# Designing a minibinder against bacteriochlorophyll 4-vinyl reductase

The target is bacteriochlorophyll 4-vinyl reductase from Alphaproteobacteria, an enzyme of bacteriochlorophyll synthesis; the sequence shown may be only one of its domains. The structures and binding outcomes described here all came from a structure prediction model, and nothing was measured.

Target sequence: MYANEALAPRDVTVVAAPPTGRIGPNAVTRMAEALTAHGGSGLTASIFAHAGLARYLATPPEAMVDETEVARLHLTVAARLQRHDGVAVARDAGRRTADYLLARRIPRAAQWLLRQLPRRTAAGIMARAIAGHAWTFAGSGRFNHVFDPADRRTLWLNIIDSPLCRDPEMPAPACDYFAATFEGVFGAILGPTTRVVEIECSASGAPACRFRVRW

The site is a largely helical surface running from L101 to H133, with short loops at I106-P107 and L117-P118. Its middle is greasy, with W112, L113, L114 and I125 alongside the small residues A109, A110 and A129. Around these sit the arginines R104, R105, R108 and R128, so the surface offers both nonpolar contacts and positive charge.

The binder is a 73-residue helical minibinder.

Starting design: MSRRNYSPEELRRRLERGEDPLVLLVNMEDGQSPEELEEIYEVLREKLEDQRPDLVEAFDRIMERYMRERRRR

In silico complex, binder last:
């Protein structure tokens, strides 16, 4: 049984990865780095302790992490920092995640090639590649993407039932991590004018977390 | 480093199932030997030429540059 989502029509050839209930270690490790850059190792230790995840500072995760642990970490950051600071830290963690992906996971030849293509074509290829790896960031949620029907320079990315946005009592800065991650990845391919903004969040009652990529 | 390397045989199977050669390129890990990279280039190029001949010149230029830079270290 799947959560009902208000999704635009999309290419039916997208292969959905099976839900895993787990999220890749970047969401933990890059958050630790961002917290330390923001307020030093004492802040990082405090946040991880409140999230019950102090062990991940001693032994950083090398494998997929339980999505509930990742959610707890990101929500603890949002809850314990002033809103502006929590957003800034989450965005910094997202930029660090994008940098890691560009340096370590996406072949440089692919990046160079995509930068030579028309931007809409490159955006579509990147979105389909991301969809094939959605299980690494969406956990038990789902991911899809669709080009805007009216604006050829706009791509929508949707995370349905995101484990990071299931707490309706929290302000939605938890999605700032994803927005900054997508902005880093798409920006490297589409150019420096690229912006990714979350327009709707399921933590605020929307059917999905919806991110607008515009170049 | 734990990376995903598609063998040329696996790439052919995926392409025959209709996967996009450029999506496959984006999803591959770095770390192939020069010999593997050459074979992968030929496999992807063959399919790209069939589906998107307009992109082949750019593909060739980029892959030549990439293979050259890998040899220099």
């Amino acid at each position: 049984m799947y959560a009902n989502e208000a999704l635009a029509p999309r290419d039916v050839t997208v292969v959905a990865a099976p839900p895993t209930g787990r999220i890749g270690p970047n969401a933990v490790t890059r958050m630790a780095e961002a917290l330390t850059a923001h307020g030093g190792s004492g802040l990082t230790a405090s946040i991880f302790a409140h999230a019950g995840l102090a062990r991940y500072l001693a032994t950083p995760p090398e494998a997929m992490v339980d999505e509930t642990e990742v959610a707890r970490l990101h929500l603890t950051v949002a809850a314990r920092l002033q809103r502006h600071d929590g957003v800034a830290v989450a965005r910094d963690a997202g930029r660090r995640t994008a940098d890691y992906l560009l340096a370590r996971r996406i072949p440089r030849a692919a990046q160079w090639l995509l930068r030579q293509l028309p931007r809409r074509t490159a955006a579509g290829i990147m979105a389909r590649a991301i969809a094939g790896h959605a299980w690494t960031f969406a956990g038990s949620g789902r991911f899809n993407h669709v080009f805007d029907p009216a604006d050829r320079r706009t791509l929508w990315l949707n995370i349905i039932d995101s484990p990071l946005c299931r707490d309706p009592e929290m302000p939605a800065p938890a999605c700032d991590y994803f927005a900054a991650t997508f902005e880093g990845v798409f920006g490297a391919i589409l150019g420096p004018t690229t912006r990714v903004v979350e327009i709707e969040c399921s933590a605020s009652g929307a059917p999905a977390c919806r991110f607008r990529v515009r170049w | 480093m734990s990376r995903r390397n598609y063998s040329p045989e696996e790439l052919r199977r995926r392409l025959e199932r209709g996967e996009d050669p450029l999506v496959l390129l984006v999803n591959m890990e770095d770390g192939q030997s020069p010999e593997e990279l050459e074979e992968i280039y030929e496999v992807l190029r063959e399919k790209l030429e069939d589906q998107r001949p307009d992109l082949v010149e750019a593909f060739d230029r980029i892959m030549e540059r990439y293979m050259r830079e890998r040899r220099r270290r």

Two binder helices did most of the work in the starting model. On helix 2, L22, V23, L25 and V26 faced target residues I125, A110, L114 and A129. On helix 4, L55, F59, I62, R65 and Y66 covered the stretch from A109 to L117. In the loops, D20 formed a salt bridge with target R128, and D30 rested on target P107.

## 1. V26A + I62G + R65A

Relative to the starting design, V26A + I62G + R65A was predicted to make the interaction with the target neither stronger nor weaker, so the start remained the current lead. V26, on helix 2, had touched target A110, L114, M126 and A129; A26 kept only light contacts. On helix 4, G62 likewise only grazed W112, L113 and Q116, while A65 still lay against W112. The binder's D30 gained a salt bridge with target R108, which may have offset some of the lost nonpolar contact.

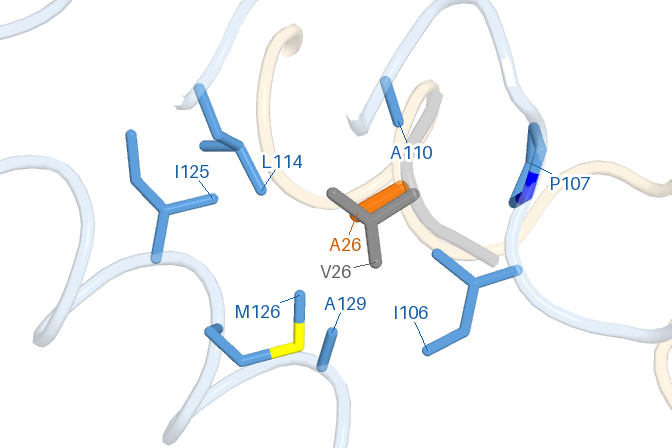
V26A at target residues A110, L114, M126 and A129, with the old side chain in gray, the new one in orange and the target in blue. In every panel, a dashed line is a polar contact in that particular model; some don't hold up in repeat predictions, and the text doesn't count them.

## 2. S2I

It was the S2I variant whose binding to the target was assessed here, and that binding was predicted to be on par with that of the starting design, which stayed the lead. S2 sits in the N-terminal loop and had made only slight contact with target R105. I2 lay against W135 and T136, and its backbone hydrogen-bonded to H133. These extra contacts at the edge of the site brought no predicted gain, and the model does not show why.

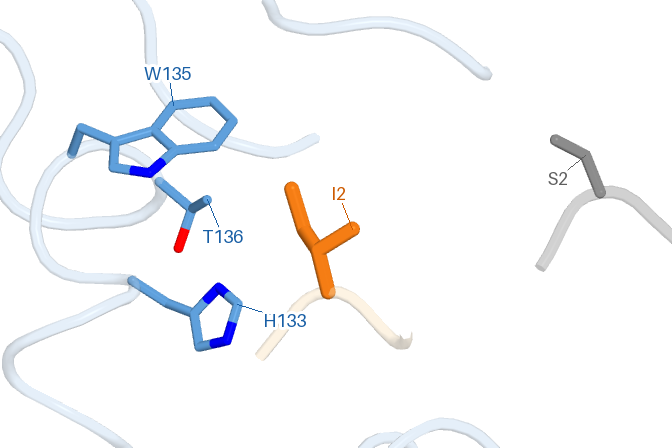
S2I beside target residues H133, W135 and T136, with the earlier binder laid onto the new pose.

## 3. I62V

Bottom line on I62V: improved predicted binding, and the variant became the current lead. Residue 62 is on helix 4, against the middle of the site. I62 had touched target A109, W112, L113 and Q116; V62 kept the first three and let go of Q116. Binder L22 also gained contact with L113. A slightly smaller nonpolar side chain probably fit this crowded spot better.

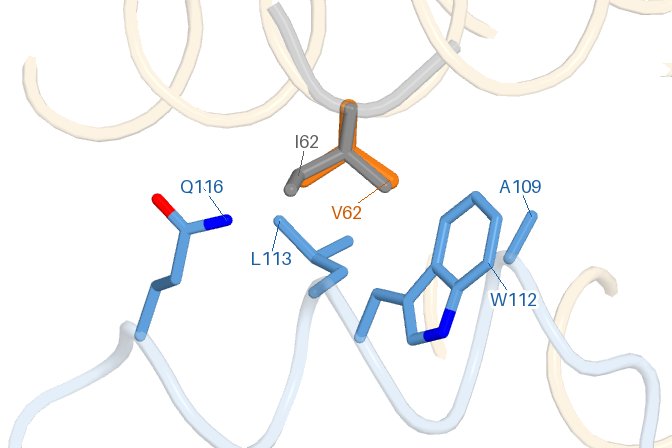
I62V against target residues A109, W112, L113 and Q116.

## 4. V23L

The V23L change seemed to hurt predicted binding, and the current lead was kept. V23, on helix 2, had rested on target I125, R128 and A129. L23 kept R128 and A129 but lost I125, and neighboring V26 lost its contacts with M126 and A129. The mutation adds just one carbon, so the likely problem was bulk that disturbed the neighboring contacts.

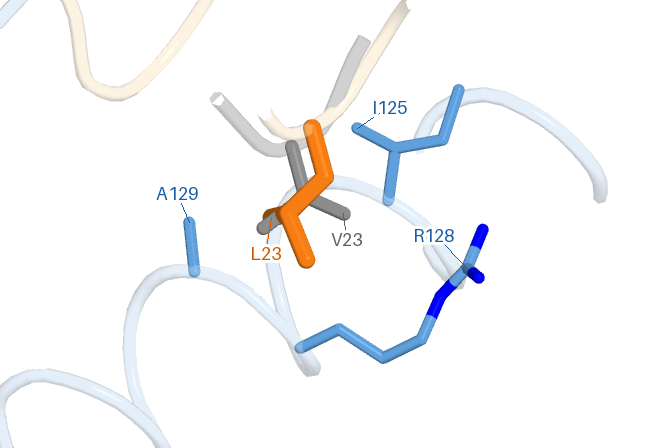
V23L beside target residues I125, R128 and A129.

## 5. D30E

Relative to the current lead, D30E was predicted to make the interaction with the target stronger, and it was carried forward. D30, in the loop after helix 2, had only rested against target P107. E30 kept that contact and added a salt bridge with R108, along with a side-chain hydrogen bond to the R108 backbone. The longer acid probably reached the arginine more easily while keeping its negative charge.

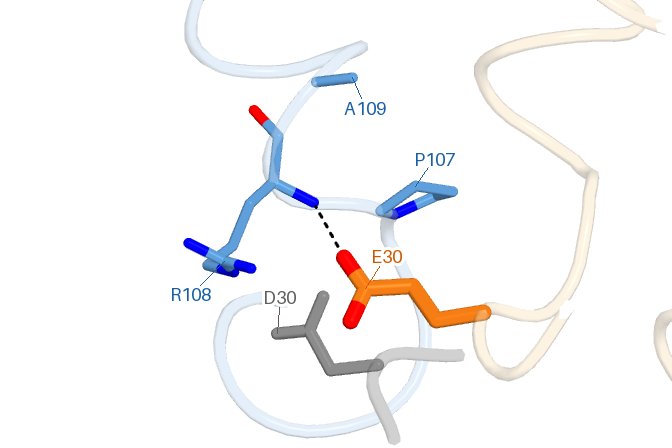
D30E beside target residues P107, R108 and A109.

## 6. M1F + V62W

It was the M1F + V62W variant whose binding to the target was assessed here, and that binding was predicted to be far weaker than that of the current lead, which stayed in place. F1, in the N-terminal loop, gained broad contact with target L101, R105, I106, A129, I130 and H133, where M1 had made only slight contacts. W62, on helix 4, still touched A109, W112 and L113, but binder L22, L25 and V26 each lost a contact. Tryptophan's bulk may have pushed helix 2 away, though the pair of mutations does not separate the two effects.

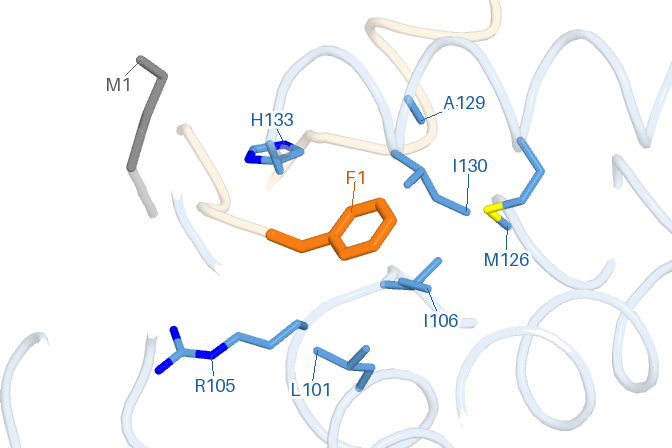
M1F among target residues L101, R105, I106, A129, I130 and H133, with the earlier binder laid onto the new pose.

## 7. V62F

Bottom line on V62F: far poorer predicted binding, so V62 remained in the lead. F62 touched the same target residues as the valine: A109, W112 and L113. The losses lay elsewhere, as L22 came away from L113, V26 from A110, and E30 lost its salt bridge with R108. With this mutation tested alone, the likely reading is that a large aromatic ring is too big for this position, even next to a tryptophan.

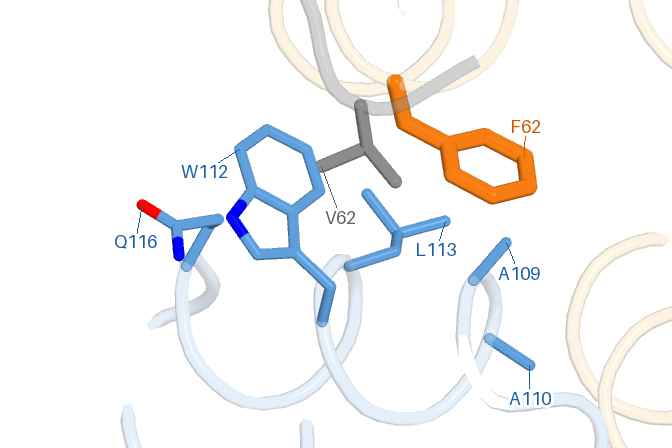
V62F against target residues A109, W112 and L113.

## 8. F59M

The F59M change seemed to hurt predicted binding, and the current lead was kept. F59, on helix 4, rested on target L113. M59 held that contact and added L117, yet L22 lost L113, V26 lost A110 and V62 lost A109. Methionine is nonpolar too, so greasiness alone was not enough; the flat, rigid ring probably suited this position better than a flexible chain.

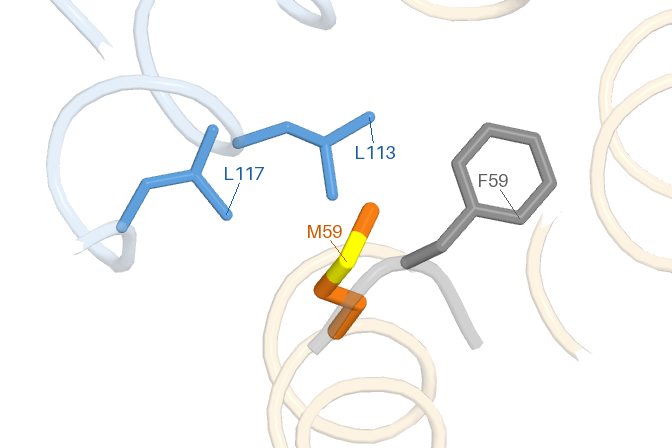
F59M beside target residues L113 and L117.

## 9. F59D

Relative to the current lead, F59D was predicted to make the interaction with the target far weaker, and it was not adopted. Where F59 had covered target L113, the model could not place the D59 variant on the target with any confidence, so there are no new contacts to interpret. A negative charge facing a leucine is a poor match, which probably accounts for much of the loss.

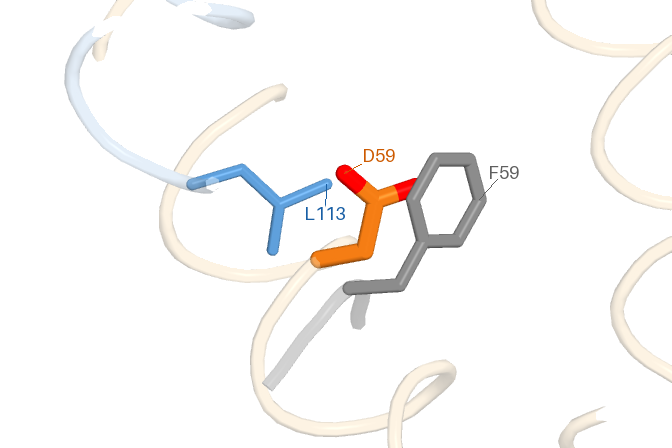
F59D at target residue L113.

## 10. R14D

It was the R14D variant whose binding to the target was assessed here, and that binding was predicted to be weaker than that of the current lead, which was kept. R14, on helix 1, had only brushed target V12, and D14 made no lasting contact at all. The salt bridge between binder E30 and target R108 also disappeared. Such small local changes do not clearly explain the result.

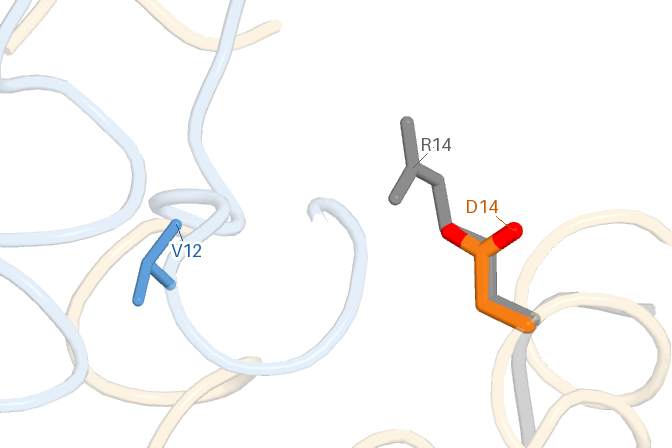
R14D near target residue V12.

## 11. Q51I

Bottom line on Q51I: predicted binding unaffected, and the lead did not change. Residue 51 is on helix 3 and had no lasting contact with the target as either glutamine or isoleucine. Elsewhere, M63 gained contact with target A109 while E30 again lost its salt bridge with R108. A position this far from the interface would be expected to matter little.

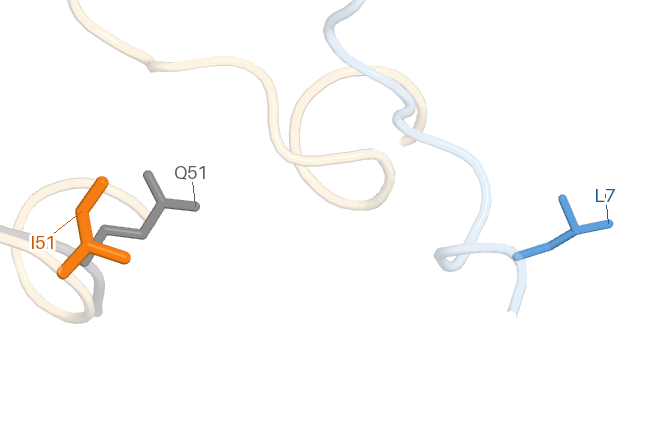
Q51I, with target residue L7 drawn.

## 12. R4V + L55F

The R4V + L55F change seemed to help predicted binding, and the variant became the current lead. Residue 4, in the N-terminal loop, had no lasting target contact before or after. L55, at the start of helix 4's contact surface, had only skimmed L117 and T121; F55 settled against L117, P118 and T121. The larger ring probably covered more of this nonpolar corner, but the mutations were not tested separately. The gain came even though the E30-R108 salt bridge was lost.

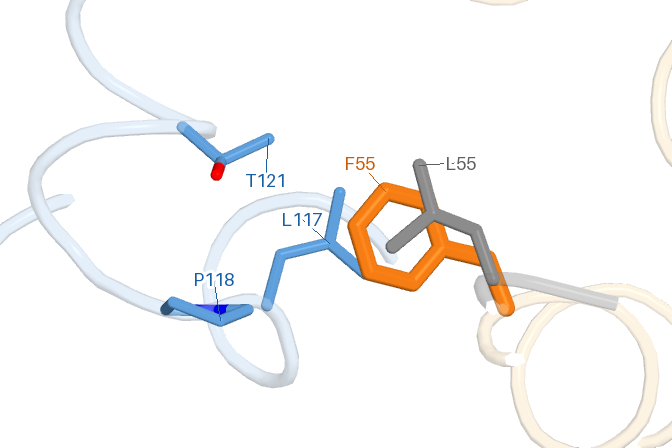
L55F against target residues L117, P118 and T121.

## 13. L25R

Relative to the current lead, L25R was predicted to make the interaction with the target far weaker, and it was dropped. L25, on helix 2, had rested on target A110. With R25, the model found no trustworthy placement on the target. Arginine brings a positive charge to a nonpolar contact on a surface already rich in arginine, a likely reason for the loss.

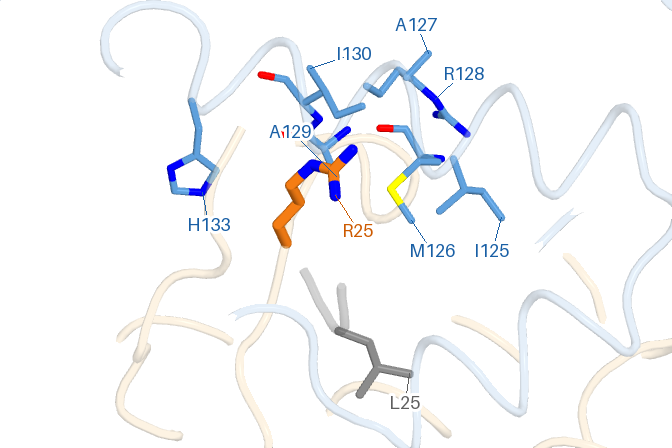
L25R near target residues I125, R128, A129 and H133, with the variant laid onto the earlier design's pose.

## 14. L22E

It was the L22E variant whose binding to the target was assessed here, and that binding was predicted to be far weaker than that of the current lead, which was kept. L22, at the start of helix 2, had covered target L113 and I125. The E22 variant had no reliable modeled pose. Although R128 is close by, the cost of setting a charge against leucine and isoleucine probably outweighed any attraction.

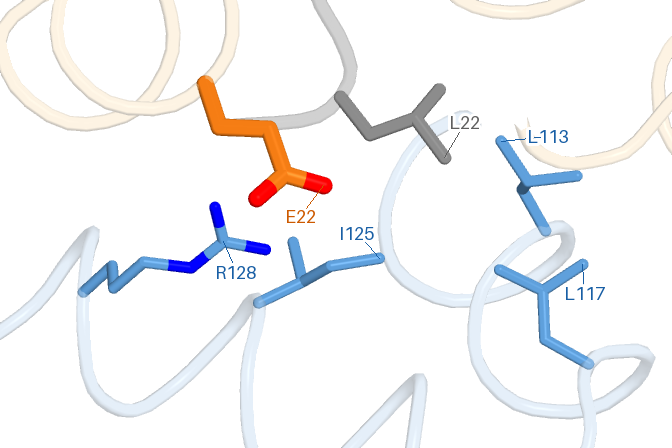
L22E near target residues L113, L117, I125 and R128, with the variant laid onto the earlier design's pose.

## 15. V26M + M28V + E49A

Bottom line on V26M + M28V + E49A: improved predicted binding, and the variant became the current lead. On helix 2, M26 gave up target A110 but reached I106, while keeping L114, M126 and A129. V28, in the following loop, only grazed P107, and residue 49 on helix 3 had no lasting contact in either form. Binder M1 also gained I106, A129 and I130. The longer side chain at 26 may have helped by extending the nonpolar contact, but the three mutations cannot be separated.

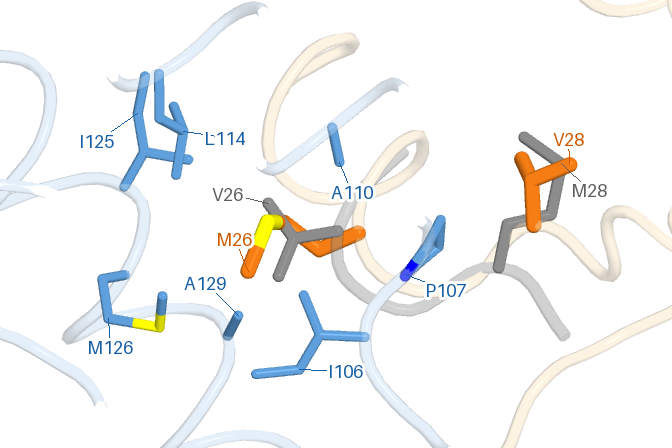
V26M and M28V among target residues I106, P107, L114, M126 and A129.

## 16. R3W + E30V + M63Y

The R3W + E30V + M63Y change seemed to hurt predicted binding, and the current lead was kept. In the N-terminal loop, R3's side chain had hydrogen-bonded to the backbones of target R105 and I106; W3 instead spread over R105, I106, A129, I130 and H133. V30 lost the side-chain hydrogen bonds that E30 had made to the backbones of R108 and A109. On helix 4, Y63 lost contact with A109 and L113. The whole pose shifted, and the lost polar contacts may have contributed, but no single mutation can be blamed.

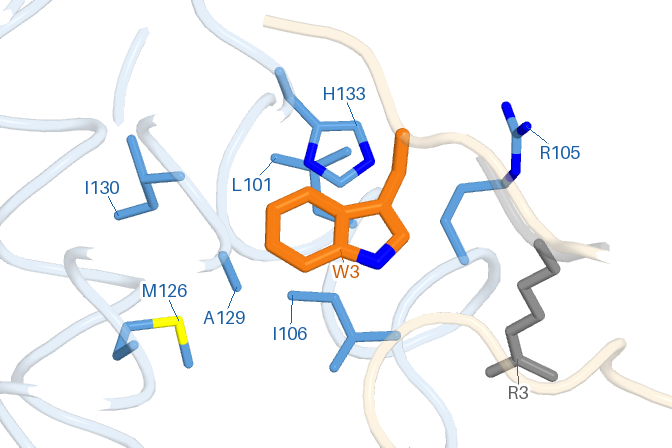
R3W among target residues R105, I106, A129, I130 and H133, with the earlier binder laid onto the new pose.

## The best design

The best design overall was the V26M + M28V + E49A variant, which also carried I62V, D30E, R4V and L55F. Its binding was predicted to be far stronger than that of the starting design, with a confidently modeled interface.

Final sequence: MSRVNYSPEELRRRLERGEDPLVLLMNVEEGQSPEELEEIYEVLREKLADQRPDFVEAFDRVMERYMRERRRR

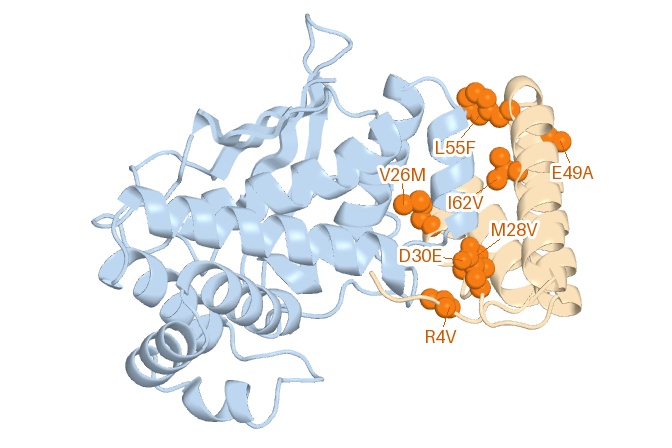
The whole final complex, with the target in pale blue, the binder in pale orange and the side chains that differ from the start as orange spheres.

## What this target wants from a binder

The predictions favor a nonpolar face built from helices 2 and 4. Positions 22 and 25 should stay greasy: a charge at either was predicted to be very costly. Position 23 favored valine over leucine. Position 26 did well as methionine, though only in combination with other mutations.

On helix 4, position 59 favored phenylalanine, with methionine worse and aspartate far worse. Position 62 favored valine over isoleucine, and phenylalanine there was strongly disfavored. Tryptophan also failed there, alongside M1F. Glycine was tolerated in one combination, so filling this spot matters less than not overfilling it. Phenylalanine at 55 looked promising against L117 and P118, but it was tested only together with R4V.

At position 30, glutamate was favored over aspartate. Its salt bridge with R108 came and went without tracking the outcome, so its hydrogen bonds to the target backbone may matter as well. Replacing it with valine coincided with a loss, but alongside two other mutations.

Above all, the predictions advise against placing charge on the greasy center or large rings at position 62. They also caution against judging a mutation by its new contacts alone, since several variants gained contacts without any predicted gain in binding.